Edits to a minibinder against a Devosia plasmid stabilization protein

A methionine stands out at this site on the plasmid stabilization protein from an unclassified Devosia, its flexible side chain meeting the third helix of a 91-residue minibinder.

Target sequence: MTKRAVLLAPRAEADLDRIALWIAEQGAPMTALEYVGRIRRFLASLDEFPERGRDYGAFRTGLRIVSFERRVVIAIVVRASRVEVQRVFSGGQDWRRAMRLHEDD

Starting binder: MDPFELYEELVREGPGPEELVARLERLAAAFRAQGREGGHRNVLEILAEARRSRDASAPAPDDERARILRRRFETYLRIAEVIVRQELARR

The predicted pose of the binder on its target:
């Protein structure tokens, strides 16, 4: 197995904190922390199997889109020595627009 | 001494993060004194997580990772405020 460092971009860290706060504000603050913890453990697992998810490399070199528990969409860029987590979206977000993966109308 | 009024002033005035920690600790103690052990425990658990992020940021405060940890510290304090609001809403 090839291990790579898994690095969260500042925006991805902010995305996780926003998800936690949003769940907390829906009335489940302790559940929010536990859920984000599970997401972080999943992100850490990408050091061994970074080829998961759908390949968007034609749009951005190394870009892949990965799902967690069918509810969270994670944008990563796979490099030779690291996996960069760029964004973490909740299931209701328009992640294609947020990543600028759509054509202007 | 009404904990709800203390909390509203705390939030409305926008105290800095360190002062907010101290005020949240007072509210957690007030919950324990009122027999609200669930509220007391939950606030302290969130504060412990927030403090871990703050403490981890201290050695290199201008580092990008330190900025991320300080942002998480502030977010966890906001989550603690949610817990306080929920506990105060229970009658």
């Amino acid at each position: 197995m090839t291990k790579r460092a898994v690095l969260l971009a500042p925006r991805a860290e902010a995305d996780l904190d926003r998800i936690a706060l949003w769940i907390a504000e829906q009335g489940a603050p302790m559940t929010a922390l536990e859920y984000v913890g599970r997401i972080r453990r999943f992100l850490a697992s990408l050091d061994e199997f970074p080829e998961r998810g759908r390949d968007y490399g034609a749009f951005r070199t190394g870009l892949r889109i990965v799902s967690f528990e069918r509810r969270v969409v994670i944008a990563i860029v796979v490099r030779a020595s690291r996996v960069e987590v760029q964004r973490v979206f909740s299931g209701g977000q328009d992640w294609r627009r947020a990543m600028r993966l759509h054509e202007d109308d | 001494m009404d904990p709800f009024e203390l909390y509203e002033e705390l939030v409305r005035e926008g105290p800095g993060p360190e002062e907010l920690v101290a005020r949240l600790e007072r509210l957690a103690a007030a919950f324990r004194a009122q027999g609200r052990e669930g509220g007391h425990r939950n606030v302290l658990e969130i504060l412990a997580e927030a403090r871990r992020s703050r403490d981890a940021s201290a050695p290199a405060p201008d580092d990008e990772r330190a900025r991320i940890l300080r942002r998480r510290f502030e977010t966890y304090l906001r989550i603690a405020e949610v817990i306080v609001r929920q506990e105060l809403a229970r009658r």

That residue, Met30, initially touched binder Asn42, Glu45 and Ile46. The binder's fourth helix ran from target Pro10, past acidic Glu13 and Asp17, to a nonpolar patch formed by Ala20, Leu21, Ala24, Pro29 and Leu33. Each variant was made from the best design so far, called the parent. All structures and binding effects were computed rather than measured, and may be mistaken.

1. With Val82→Ile, predicted binding rose. On the binder's fourth helix, valine had touched only target Pro29, whereas isoleucine also reached Ala24 and Glu25. The extra carbon probably filled out the edge of the nonpolar patch, although binder Thr75 lost contact with target Asp17. The edit was kept.

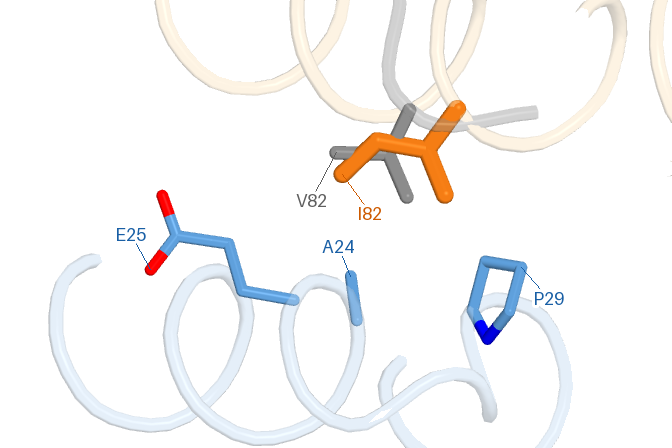
Val82→Ile, with the old side chain gray, the new one orange, and target Ala24, Glu25 and Pro29 blue. Here and below, any dashes link polar atoms that lie close in one sampled model; the text goes by what most predictions agree on, which may be fewer bonds.

2. The Ile79→Leu form performed far worse than the parent in the model. Isoleucine had nestled among target Ala20, Leu21, Ala24 and Pro29; leucine retained only Ala24 and picked up Leu33. As the two are isomers, this patch seemed to depend on where the side chain branched.

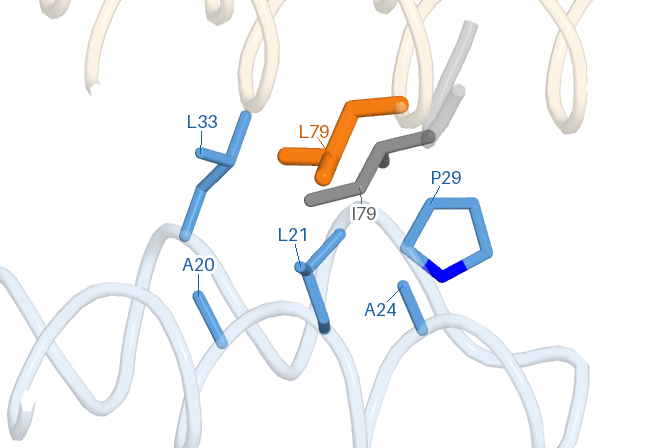
Ile79→Leu among target Ala20, Leu21, Ala24, Pro29 and Leu33.

3. In the presence of Ile79→Lys, modelled binding appeared greatly diminished. The variant could not be placed reliably on the target, so its contacts were unknown. Burying a charge in isoleucine's nonpolar seat was presumably costly.

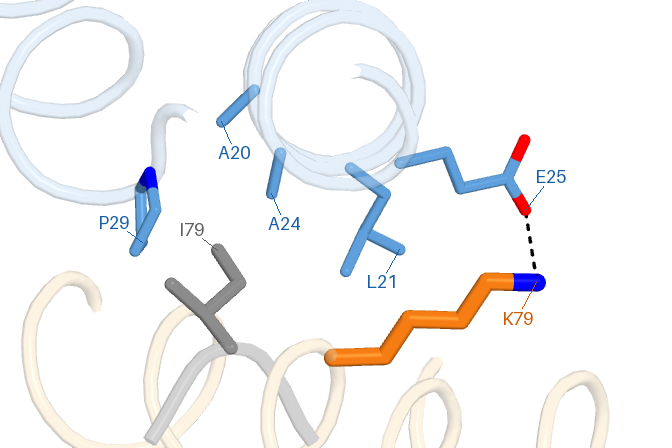
Ile79→Lys with target Ala20, Leu21, Ala24, Glu25 and Pro29.

4. Computed binding, given Asn42→Asp and Glu45→Gln, dropped sharply. Both third-helix positions still lay against target Met30, so the contacts offered no explanation. The pair moved a negative charge by one helical turn, but neither edit could be blamed alone.

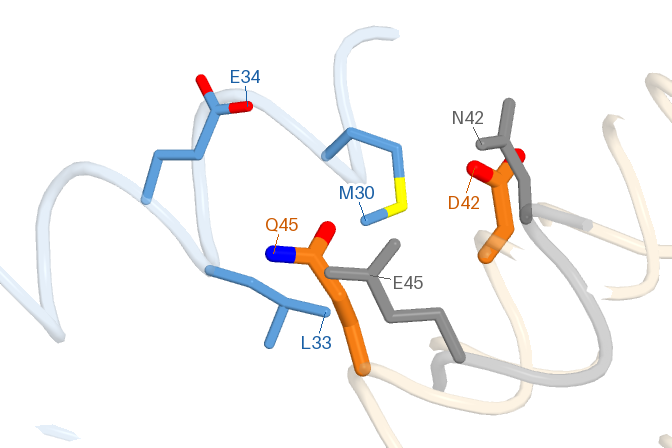
Asn42→Asp and Glu45→Gln near target Met30, Leu33 and Glu34.

5. Glu45→Lys was tried next, and binding fell steeply, per the model. Lysine touched target Met30 just as glutamate had. The charge reversal may have been responsible, although no specific contact showed why.

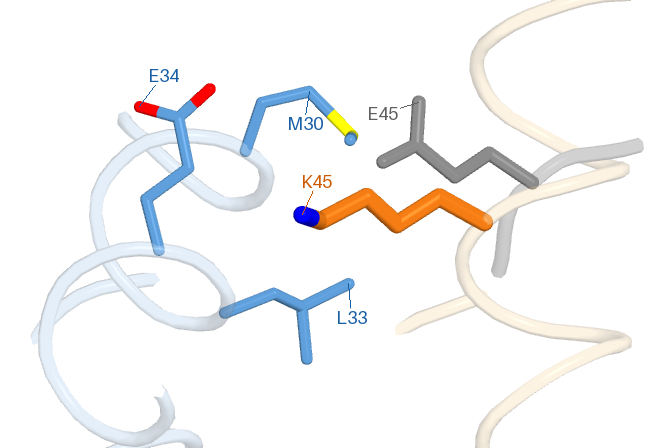
Glu45→Lys near target Met30, Leu33 and Glu34.

6. The form with Arg72→Asp and Thr75→Tyr was predicted to perform far worse than the parent. Arginine had formed salt bridges with target Glu13 and Asp17, and threonine had rested on Leu21. No dependable arrangement emerged for the variant. Aspartate facing two acids was a plausible cause, though tyrosine's bulk could have contributed.

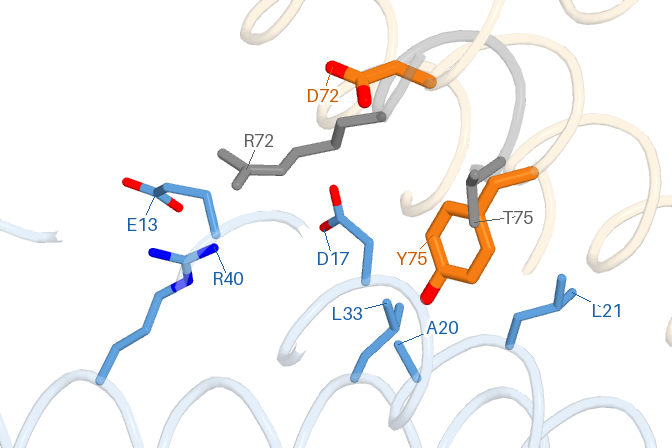
Arg72→Asp and Thr75→Tyr, overlaid on the parent's pose, with target Glu13, Asp17, Leu21 and Arg40.

7. With Glu45→Asp and Ile46→Val, predicted binding appeared essentially unaffected. Aspartate lost steady contact with target Met30, and valine only grazed Leu33, where isoleucine had packed. These contacts seemed dispensable, at least with the negative charge retained. The parent stayed.

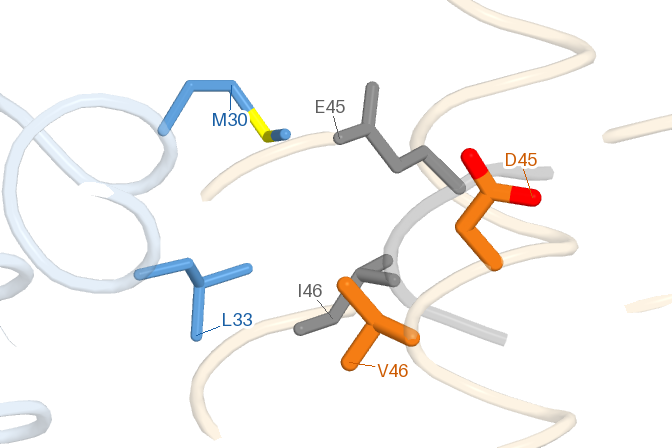
Glu45→Asp and Ile46→Val beside target Met30 and Leu33.

8. Expected binding, given Asn42→Ala and Tyr76→Met, dropped heavily. Alanine scarcely reached target Met30, and methionine did not sustain the tyrosine's packing against Leu33. Losing the broad aromatic ring may have mattered, but the two edits were not separated.

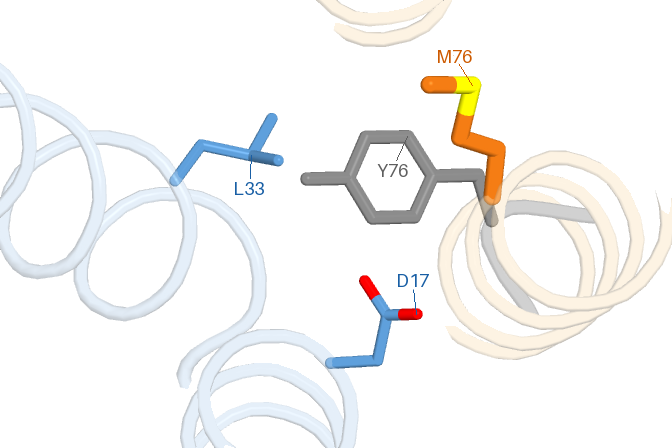
Tyr76→Met near target Asp17 and Leu33.

9. When Glu45→Ala and Glu64→Arg were tried, modelled binding fell. Alanine merely brushed target Met30 and Leu33, while arginine kept the glutamate's contact with Pro10. Binder Ile79 also slipped off target Leu21. Either looser packing or the loss of two negative charges could have contributed.

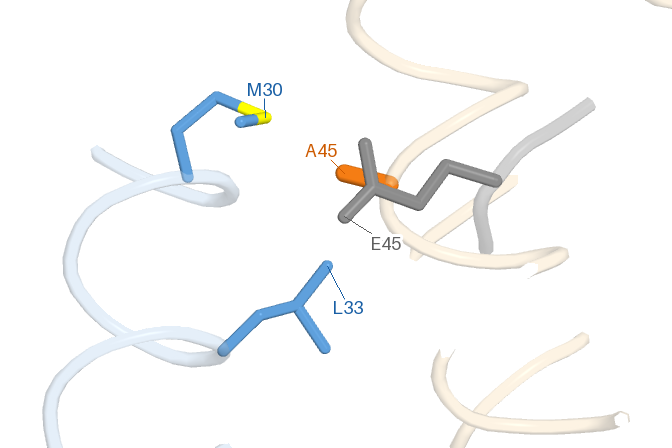
Glu45→Ala beside target Met30 and Leu33.

10. The Arg72→Glu form performed far worse than the parent in the prediction, and its position on the target was uncertain. An acid had replaced the partner of target Glu13 and Asp17. Repulsion from that pair probably outweighed any attraction to nearby target Arg40.

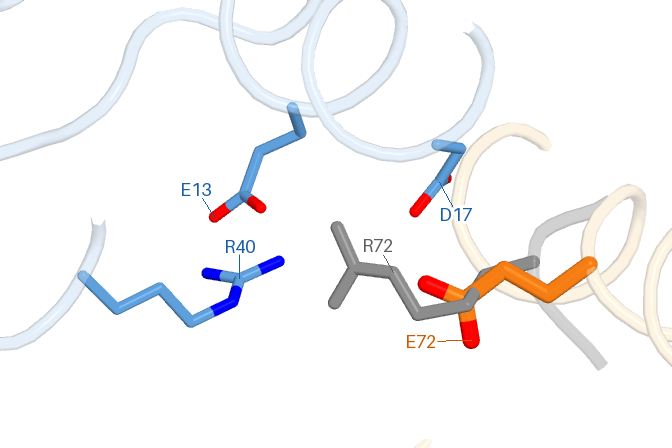
Arg72→Glu, overlaid on the parent's pose, with target Glu13, Asp17 and Arg40.

11. In the presence of Ile46→Val and Gln86→Met, computed binding appeared enhanced. Binder position 46 shifted its contact from target Leu33 to Met30. Methionine gave up glutamine's hydrogen bond to the backbone of target Gly27, in a loop, and lay against both Gly27 and Pro29. Nonpolar packing may have suited that loop, though neither edit was tested alone. Both were carried forward.

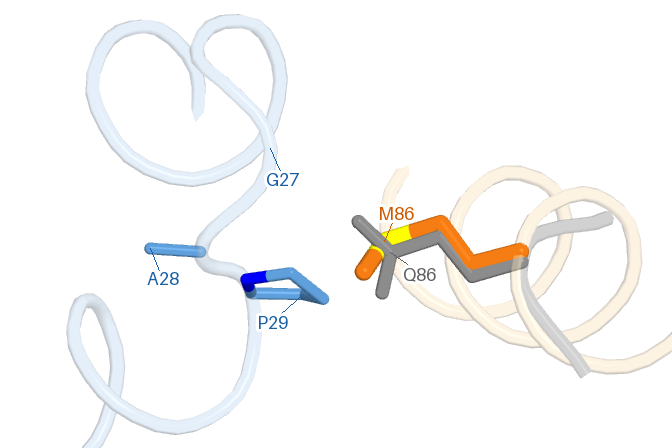
Gln86→Met beside target Gly27, Ala28 and Pro29.

12. Predicted binding, given Tyr76→Leu, dropped sharply. Leucine hardly reached target Leu33, and binder Arg72 lost its packing on target Asp17, as did Ile79 on Ala20 and Leu21. The tyrosine ring apparently helped seat its neighbours along the fourth helix.

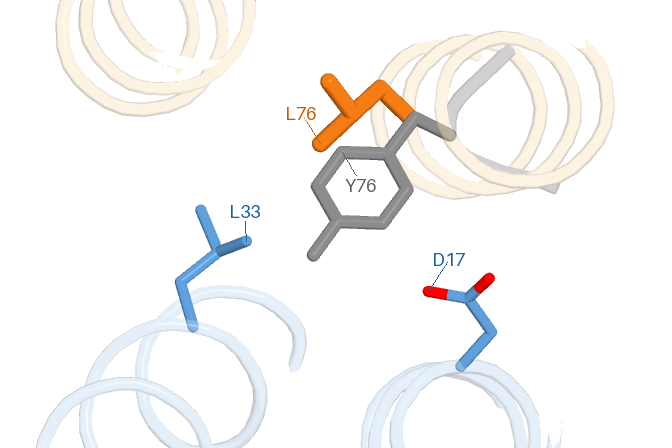
Tyr76→Leu near target Asp17 and Leu33.

13. Asn42→Asp was tried together with Tyr76→Leu, and binding fell, per the model. Aspartate stayed on target Met30, leucine again only skimmed Leu33, and binder Arg72 lost its salt bridge to target Asp17. The contacts did not explain why the decline was milder than with Tyr76→Leu alone.

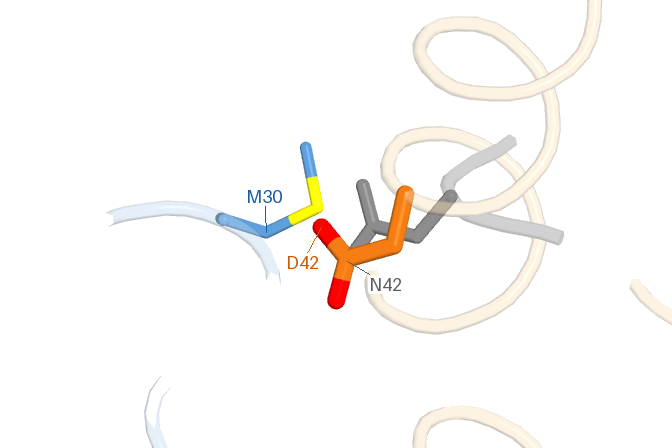
Asn42→Asp beside target Met30.

14. The form with Ile68→Met and Ile83→Val was predicted to outperform the parent. The target partners were unchanged: Pro10 and Glu13 for binder position 68, and Pro29 for 83. Flexible methionine or smaller valine may have fitted more comfortably, but the contacts did not settle it. Both edits were kept.

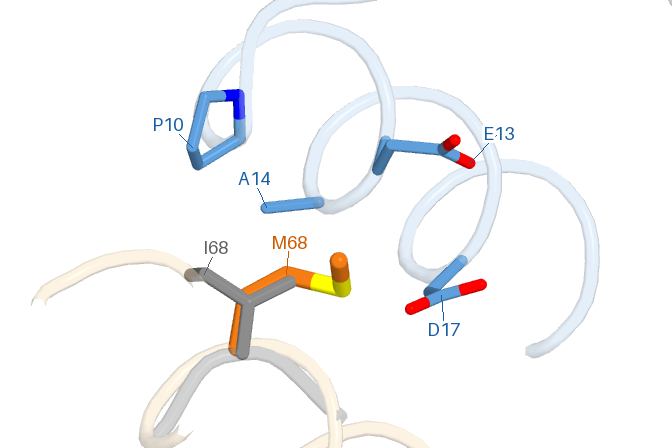
Ile68→Met with target Pro10, Glu13, Ala14 and Asp17.

15. With Met68→Arg and Ile82→Glu, modelled binding appeared much diminished. Arginine held target Pro10 but lost Glu13. Glutamate kept isoleucine's partners, which put an acid against target Glu25 and nonpolar Ala24 and Pro29, probably a poor match. Binder Val46 and Glu64 also lost contacts, and the blame could not be apportioned.

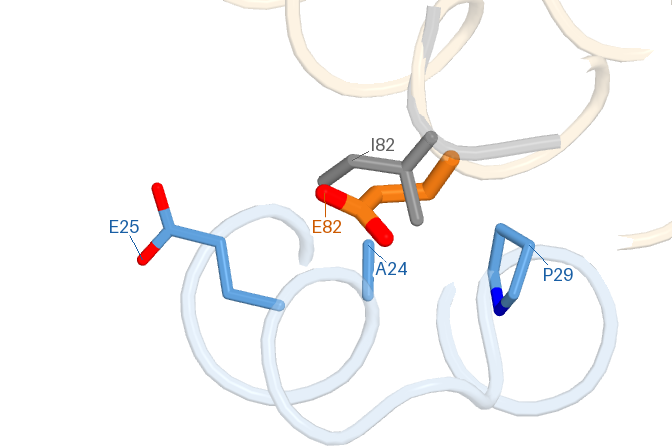
Ile82→Glu beside target Ala24, Glu25 and Pro29.

16. Computed binding, given Asn42→Ile and Arg72→Lys, dropped steeply. Isoleucine still touched target Met30, but binder Glu45 and Val46 no longer did. Lysine preserved both salt bridges while losing arginine's packing on target Glu13. Keeping the charge was evidently insufficient here, though either edit could have done the damage.

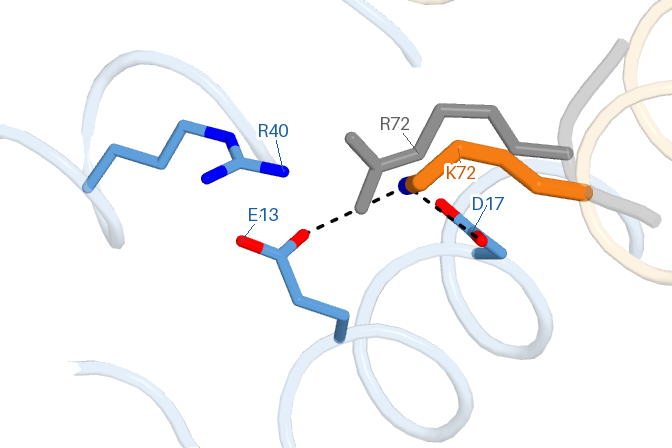
Arg72→Lys with target Glu13, Asp17 and Arg40.

17. With Arg72→Asn, predicted binding fell a long way. The short, neutral amide made only glancing contact with target Glu13 and Asp17 and could form no salt bridges. This suggested that the position needed reach and positive charge, beyond simply avoiding an acid.

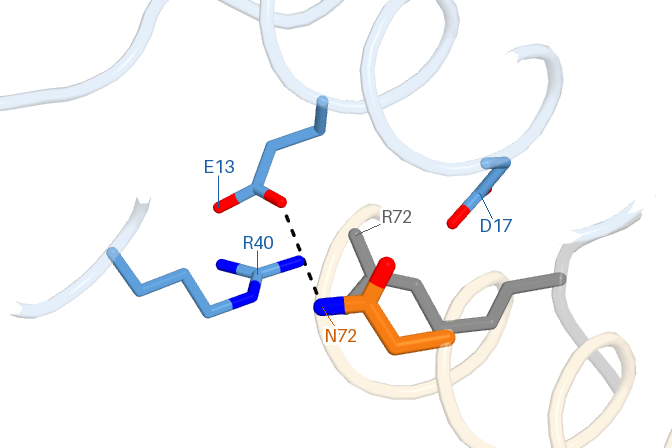
Arg72→Asn with target Glu13, Asp17 and Arg40.

18. The Ile79→Val form performed worse than the parent in the model. Valine kept target Leu21 and Ala24 and gained Pro29, but lost Ala20. It shares isoleucine's branching next to the backbone, which may explain why it cost less than leucine or lysine had.

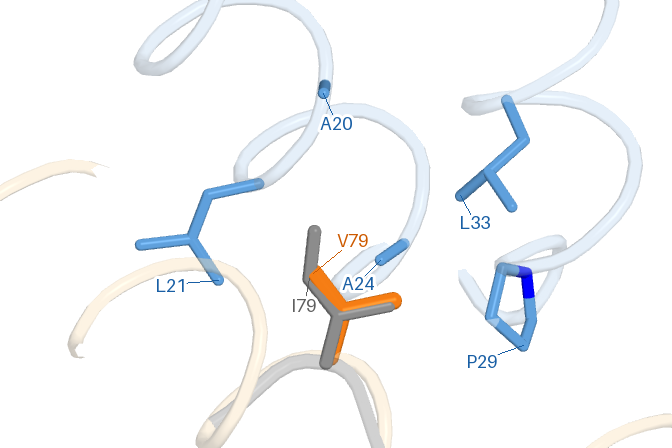
Ile79→Val among target Ala20, Leu21, Ala24, Pro29 and Leu33.

The best design was variant 14, carrying Ile46→Val, Ile68→Met, Val82→Ile, Ile83→Val and Gln86→Met. It was predicted to bind far better than the start, with a confidently modelled interface that also included a salt bridge from binder Arg78 to target Glu25.

Final binder: MDPFELYEELVREGPGPEELVARLERLAAAFRAQGREGGHRNVLEVLAEARRSRDASAPAPDDERARMLRRRFETYLRIAEIVVRMELARR

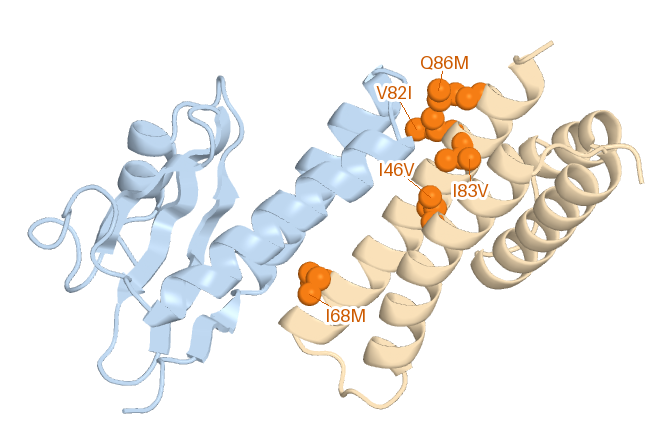
The final complex, with the target pale blue, the binder pale orange, and side chains that differ from the start as orange spheres.

The predictions favored a binder anchored by three fourth-helix residues: Arg72 bridging target Glu13 and Asp17, aromatic Tyr76 against Leu33, and Ile79 fitted among Ala20, Leu21 and Ala24. Around this core they preferred nonpolar side chains, with isoleucine at binder position 82 and, as parts of paired edits, methionine at 68 and 86 and valine at 46 and 83. Near target Met30, they favored retaining binder Asn42 and an acid at 45, though mostly on evidence from paired edits. They disfavored acidic or short residues at 72, aliphatic replacements at 76, lysine at 45, charges introduced together at 68 and 82, and even modest changes of shape at 79.